# A nanobody against a Planctomycetia helix-turn-helix protein

The target was a helix-turn-helix domain-containing protein from Planctomycetia.

Target sequence: MQSHNANVVPAAAALITVAELANLLGVSVRTVWRKESTGYLPHPVRIGGLVRWRRNEIMQWIEDGCPKPGKQ

Starting nanobody, numbered sequentially: DVQLQASGGGSVQAGGSLRLSCVASQNTESFFTMGWYRQVPGSQRERVALILSKLKIYAGSVEGRFTISRDNAKNSIYLQMNNLKPEDSAVYYCRADDEDDYWGQGTQVTVSS

Here is the predicted structure of the unmutated complex.
């Protein structure tokens, strides 16, 4: 029996992992953490011990050209 | 220090095409992003196109008309601008970004109707 296609990700998969973010940007996980540590990325949410990013905030940030805070 | 040399600007009539080039003093993949911005007097620089590893992002006003590309062997990025309109007239700047921002000197694009 083939896998059920009900696994199509909803348009509102609201939180993404550091690995998913790294893949979206085409960079390493280390680079994502480095950019997070300097305040470059949209702020993550923390759920227990887990760190996630809001997908819509990341997508908007990408559409905005990956801006850094305070740089125009 | 990082140096960016932008070229390829000029004057064209509406509907025309130009290709901008930006040569970096180091491998373009060493930066987090590279891209093209433009500025008219009295306004902030606005993003036109950005390349980040495998992503290419365009301002809505140029999507479908402009194409950013990268040639790592030449340490360069390019902006192919087709179907130019008078509102595309601006100084175009190459930008490279990682820990610090680096900007080229700009190249003037003037599109007459």
């Amino acid at each position: 029996m083939q896998s059920h296609n009900a696994n199509v990700v909803p348009a509102a998969a609201a939180l993404i992992t550091v690995a998913e973010l790294a893949n979206l940007l085409g960079v390493s996980v280390r680079t994502v953490w480095r950019k997070e540590s300097t305040g470059y990325l949209p702020h993550p949410v923390r759920i227990g011990g887990l760190v996630r990013w809001r997908r819509n905030e990341i997508m908007q940030w990408i559409e905005d050209g990956c801006p850094k805070p305070g740089k125009q | 220090d990082v140096q960016l040399q932008a070229s390829g600007g000029g004057s064209v009539q509406a509907g025309g095409s130009l290709r901008l080039s930006c040569v970096a003093s180091q491998n373009t993949e060493s930066f987090f992003t590279m891209g093209w911005y433009r500025q008219v007097p009295g306004s902030q620089r606005e993003r036109v196109a950005l390349i980040l590893s495998k992503l290419k992002i365009y301002a809505g006003s140029v999507e479908g008309r402009f194409t950013i590309s990268r040639d790592n062997a030449k340490n360069s990025i390019y902006l192919q601008m087709n179907n130019l309109k008078p509102e595309d007239s601006a100084v175009y700047y190459c930008r490279a970004d990682d820990e610090d921002d680096y900007w080229g000197q700009g190249t003037q694009v003037t599109v007459s109707s």

The structures and all effects on binding described here were computed predictions, plausible guesses rather than measurements.

## CDR2 and CDR3 beside the target's loops

The first candidate, L52V in the binder's CDR2, was predicted to be neutral. Valine rested against target L25 as leucine had, so losing one carbon seemed tolerable. The starting design remained the parent, the design on which each new change was made.

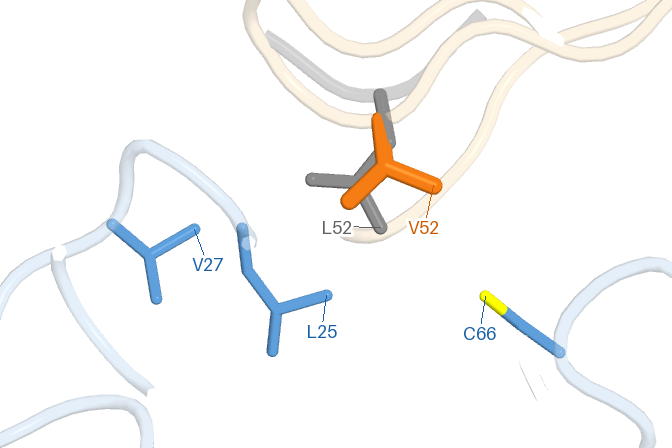
L52V near target L25, V27 and C66, with the old side chain gray, the new one orange and target residues blue. Here and below, any dashes link polar atoms that lie close in one sampled model; the description keeps to bonds found in a majority of the models.

D97L in CDR3 left the modelled interface about as good as before. Aspartate had hydrogen-bonded to target Y40 and formed a salt bridge with K68, whereas leucine lay against C66 in a shifted pose. New contacts may have offset the lost polar ones, and the change was not kept.

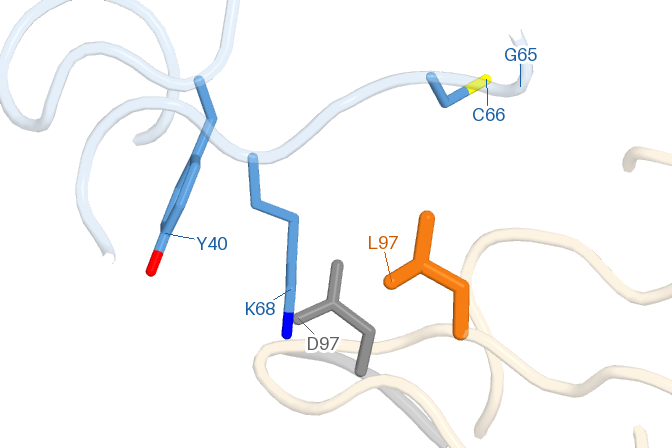
D97L with target Y40, G65, C66 and K68.

For D101E, the predicted effect was negligible. The longer acid exchanged a salt bridge with target K68 for one with K71, while binder D98 lost its bridge to R34. The parent stayed the same.

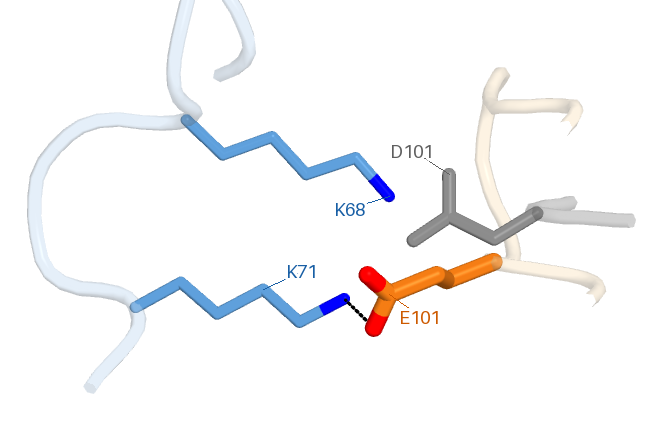
D101E beside target K68 and K71.

## CDR1 and the acidic stretch of CDR3

F32K+E99Q was predicted to destabilize the complex severely, and the candidate could not be placed reliably on the target. In the parent, F32 of CDR1 sat among target V27, T31, K35, Y40 and W61, while E99 paired with R34. Putting a charge into that largely nonpolar patch was the likelier problem, but a salt bridge was removed at the same time, so the two effects could not be separated.

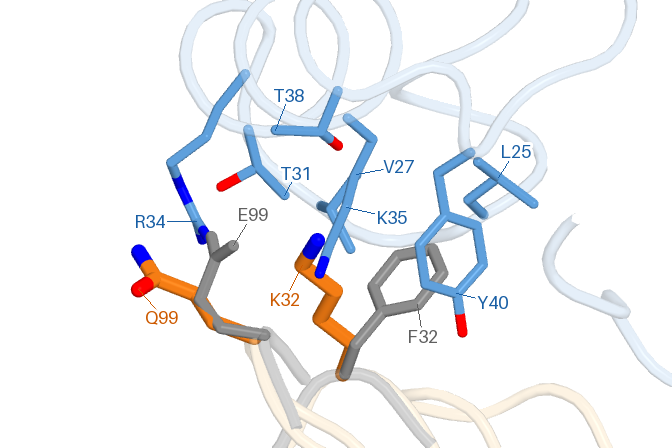
F32K+E99Q laid onto the parent's pose, with target residues including V27, T31, R34, K35 and Y40.

D100Y was computed to be neutral and was set aside. Both aspartate and tyrosine only grazed target K68, leaving the aromatic ring little to do.

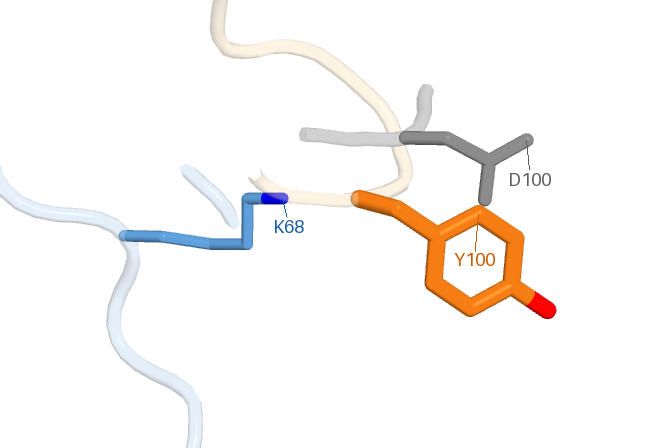
D100Y next to target K68.

## Around target L25, I62 and C66

L55K+I57F in CDR2 was predicted to stabilize the complex and became the parent. Leucine had touched target L25 and I62; lysine lay along L25 and G26, presumably using the hydrocarbon part of its side chain. Phenylalanine kept isoleucine's contact with I62 and offered a broader nonpolar face. Nearby, binder S53 lost its hydrogen bond to G26 while K54 gained a backbone one, and binder R95 reached the backbone of G65. Neither change could be credited alone.

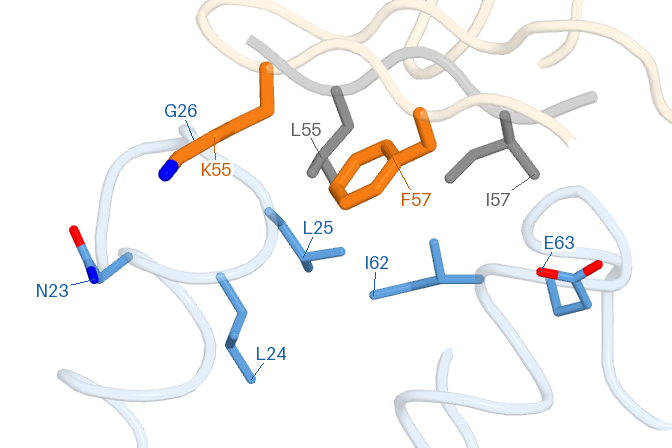
L55K+I57F with target N23, L24, L25, G26, I62 and E63.

T33V in CDR1 was computed to be favorable and was carried forward. Threonine had rested on target C66, whereas the similarly sized valine merely brushed Y40, which hardly explained the result. The benefit may have been indirect, since binder D98 gained a salt bridge to R34 and a backbone hydrogen bond to K35.

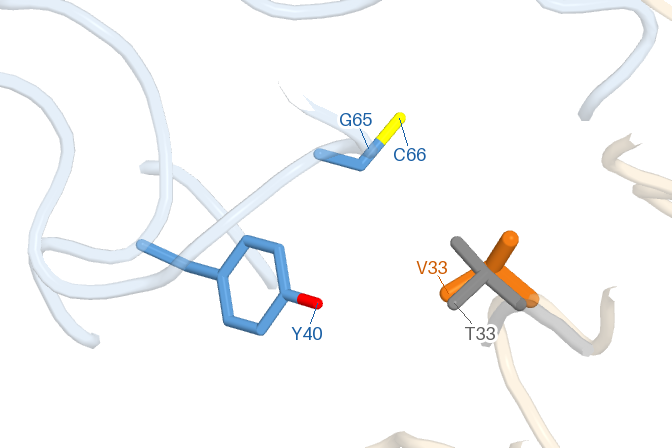
T33V near target Y40, G65 and C66.

## CDR3 facing target K35 and Y40

With E99D, the modelled interface neither improved nor deteriorated. In this parent, glutamate made only glancing contact with target K35 and K68, and the shorter acid did much the same while also brushing K71. Glutamate was retained.

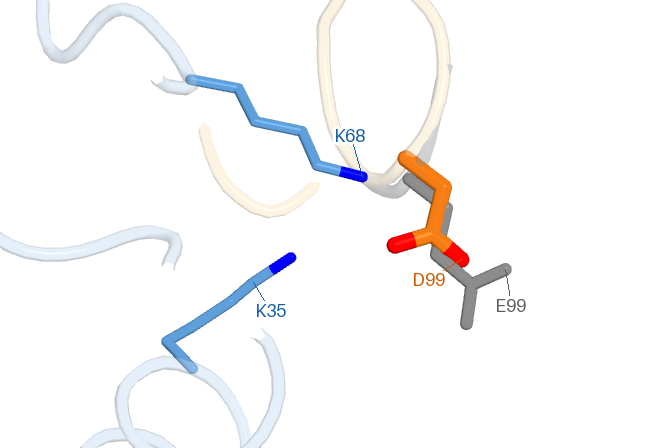
E99D with target K35 and K68.

The predicted effect of D97S was positive, and this candidate became the parent. Serine preserved the hydrogen bond to target Y40 with less bulk and no charge. Binder R95 now also bonded to Y40, while in the framework Y37 bonded to the backbone of G65 and R47 settled against that residue. A smaller polar group probably let these neighbors approach more closely.

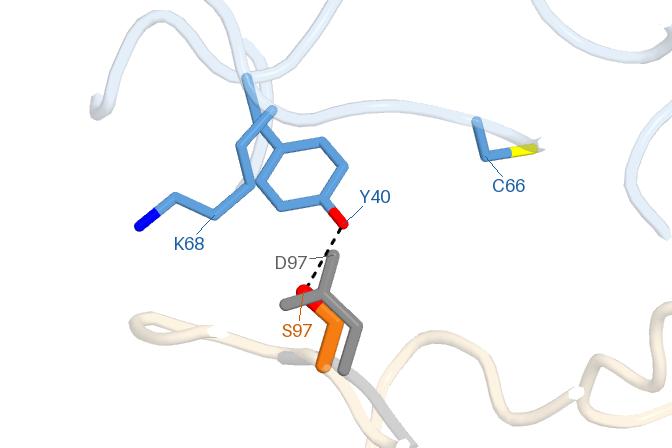
D97S with target Y40, C66 and K68.

## The CDR1 and CDR2 face

F32Q+F57V was computed to be strongly unfavorable. Binder F32 had touched target T31, K35, Y40 and W61, but glutamine reached only W61 and C66. F57 had covered L24 and I62, while valine met E63 instead. The pose shifted, and binder Y37 and R47 lost their contacts with G65. Removing both rings probably took away too much nonpolar surface, though the share of each was unknown.

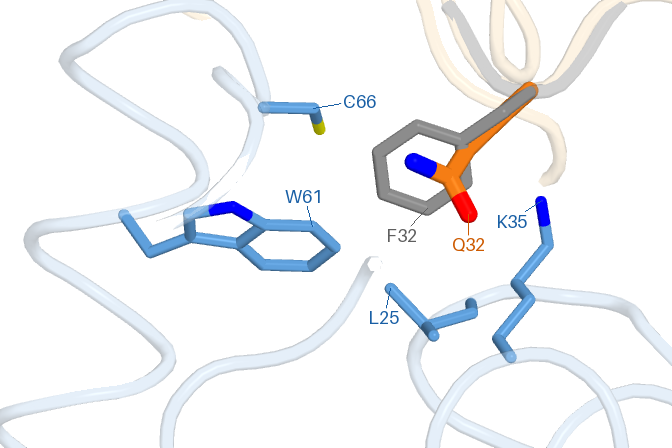
F32Q, with the old binder laid onto the new pose, near target L25, K35, W61 and C66.

S53A was predicted to be neutral and was not adopted. Serine by now only skimmed target G26 and V27, as did alanine, so the hydroxyl appeared dispensable.

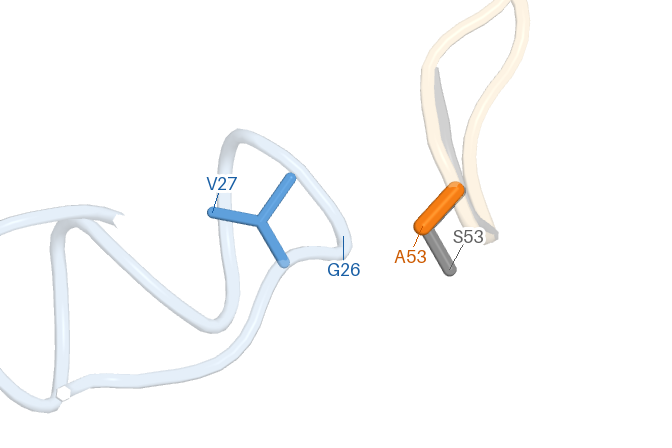
S53A beside target G26 and V27.

## Target R34, K35 and Y40

D98A was predicted to be deleterious. Alanine kept the backbone hydrogen bond to target K35 but lost the salt bridges to both R34 and K35. Because this was a single change, it gave good grounds for inferring that these neighboring basic residues favored an acidic partner.

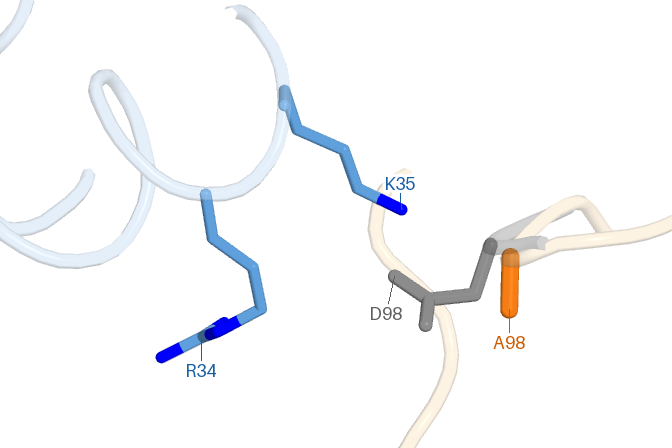
D98A facing target R34 and K35.

With S97R, the modelled interface deteriorated sharply. Arginine still hydrogen-bonded to target Y40, added a bond to the backbone of C66, and lay against Y40, P67 and K68. However, it brought a positive charge close to K68, and binder R95 lost its bonds to Y40 and C66. Repulsion and crowding likely outweighed the extra contacts, so serine stayed.

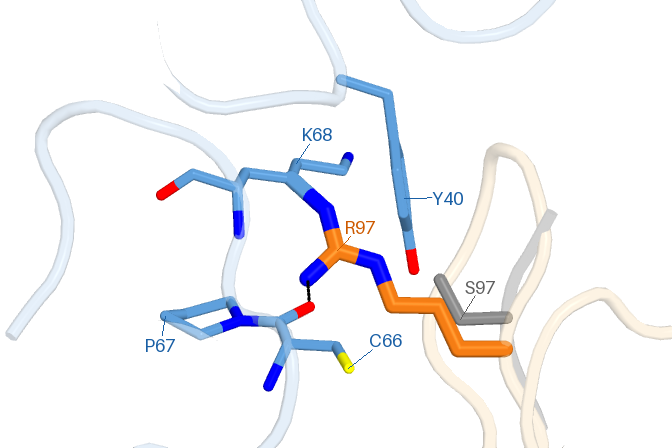
S97R among target Y40, C66, P67 and K68.

## The edges of CDR1 and CDR3

S30D in CDR1 had essentially no predicted effect and was not kept. Neither side chain made steady contact with the target, so the added charge had no evident partner.

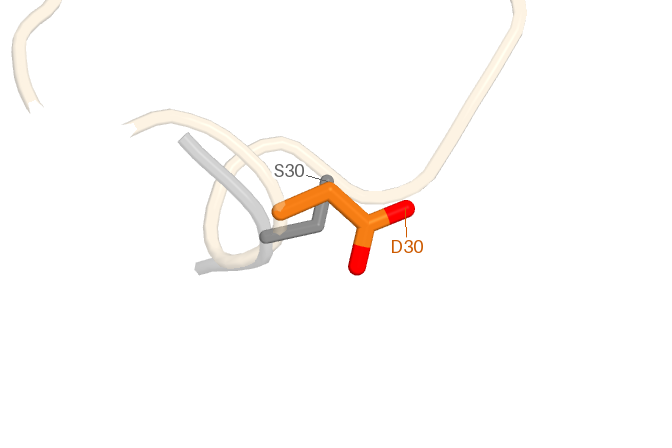
S30D, with no target residue close enough to be drawn.

D100T+D101S was computed to be unfavorable. Binder D100 had grazed target K68 and D101 had rested against it, but neither replacement held a contact. Although E99 picked up a salt bridge to K68, binder Y37 and R47 lost contact with G65, and R95 lost its bond to Y40. Removing two acids near a lysine may have unsettled the loop, but neither change was tested alone.

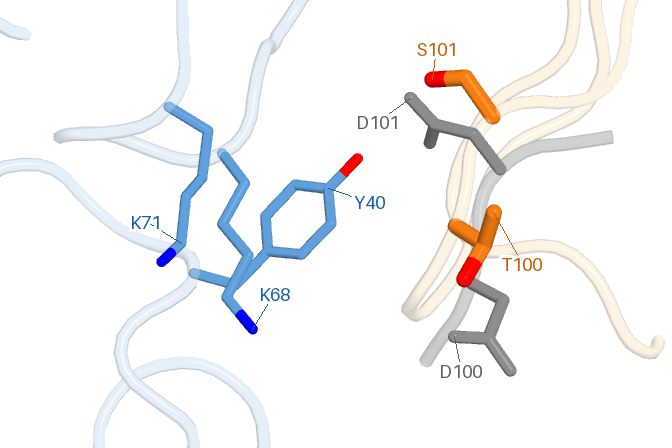
D100T+D101S near target Y40, K68 and K71.

## The nonpolar surface and its rim

The predicted effect of F32V+F57Y was strongly negative, with no dependable binding arrangement emerging. Valine was probably too small to span target T31, K35, Y40 and W61 as F32 had, and tyrosine added a hydroxyl to the ring that had covered L24 and I62. Either change could have contributed.

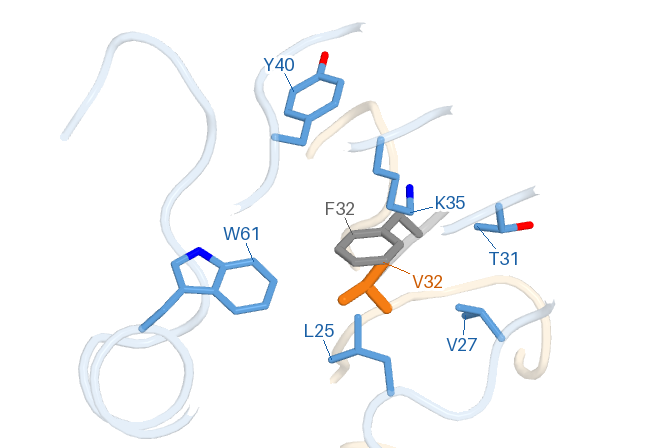
F32V with target L25, V27, T31, K35, Y40 and W61.

D101N was predicted to be neutral, leaving the parent in place. Aspartate's contact with target K68 gave way to a faint one between asparagine and Y40. This charge, taken alone, seemed expendable.

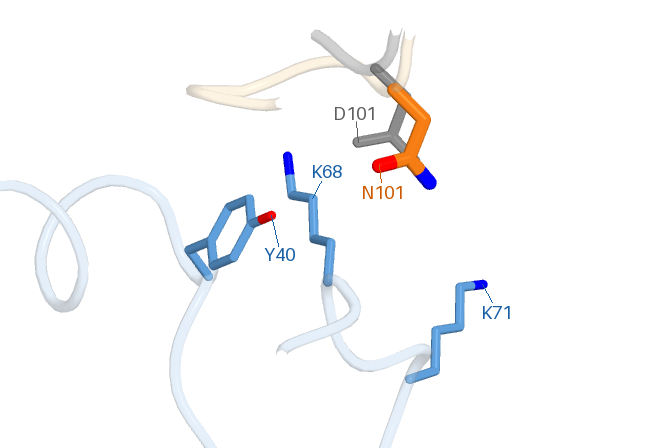
D101N near target Y40, K68 and K71.

L52H was predicted to destabilize the complex greatly, and its position on the target became uncertain. Leucine had nestled against target L25 and V27. Since valine had been tolerated earlier, this spot probably needed an aliphatic side chain and was poorly suited to a polar ring.

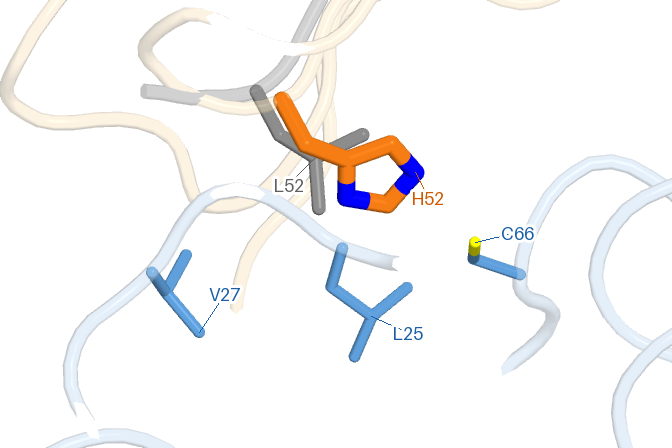
L52H with target L25, V27 and C66.

## What the target wants from a binder

The best design combined T33V+L55K+I57F+D97S. Its interface was confidently modelled and was predicted to be far more favorable than that of the starting nanobody.

Final sequence: DVQLQASGGGSVQAGGSLRLSCVASQNTESFFVMGWYRQVPGSQRERVALILSKKKFYAGSVEGRFTISRDNAKNSIYLQMNNLKPEDSAVYYCRASDEDDYWGQGTQVTVSS

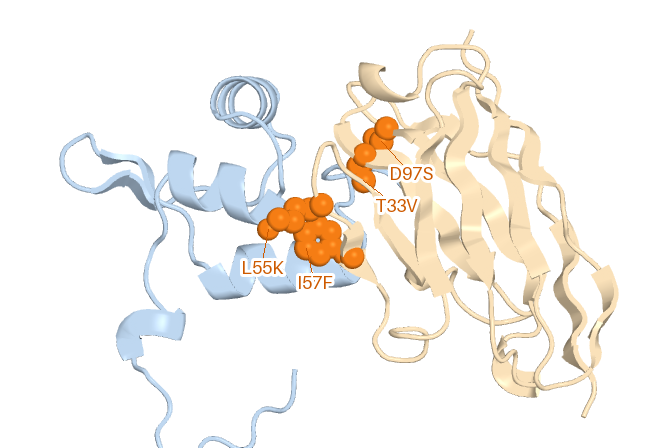
The final complex, with the target pale blue, the binder pale orange and side chains that differ from the start as orange spheres.

The predictions favored a nonpolar core: binder F32 against target T31, K35, Y40 and W61, an aliphatic residue at 52 against L25, and F57 over L24 and I62. Every candidate that replaced F32 fared far worse, although each carried another change too. Lysine at 55 was favored together with F57, and valine at 33 on its own.

Around that core, they favored an acid at binder position 98 for target R34 and K35, and a small, uncharged hydrogen-bonding residue at 97 for Y40. Binder Y37, R47 and R95 completed the modelled interface through hydrogen bonds to the target backbone at E63, G65 and C66, though they were never varied. Positions 30, 53, 99, 100 and 101 tolerated the single changes tried.

The predictions argued against a polar ring at 52, a bulky positive residue at 97, loss of the acid at 98, and removal of the acids at 100 and 101 together. More tentatively, they argued against giving up the phenylalanines at 32 and 57.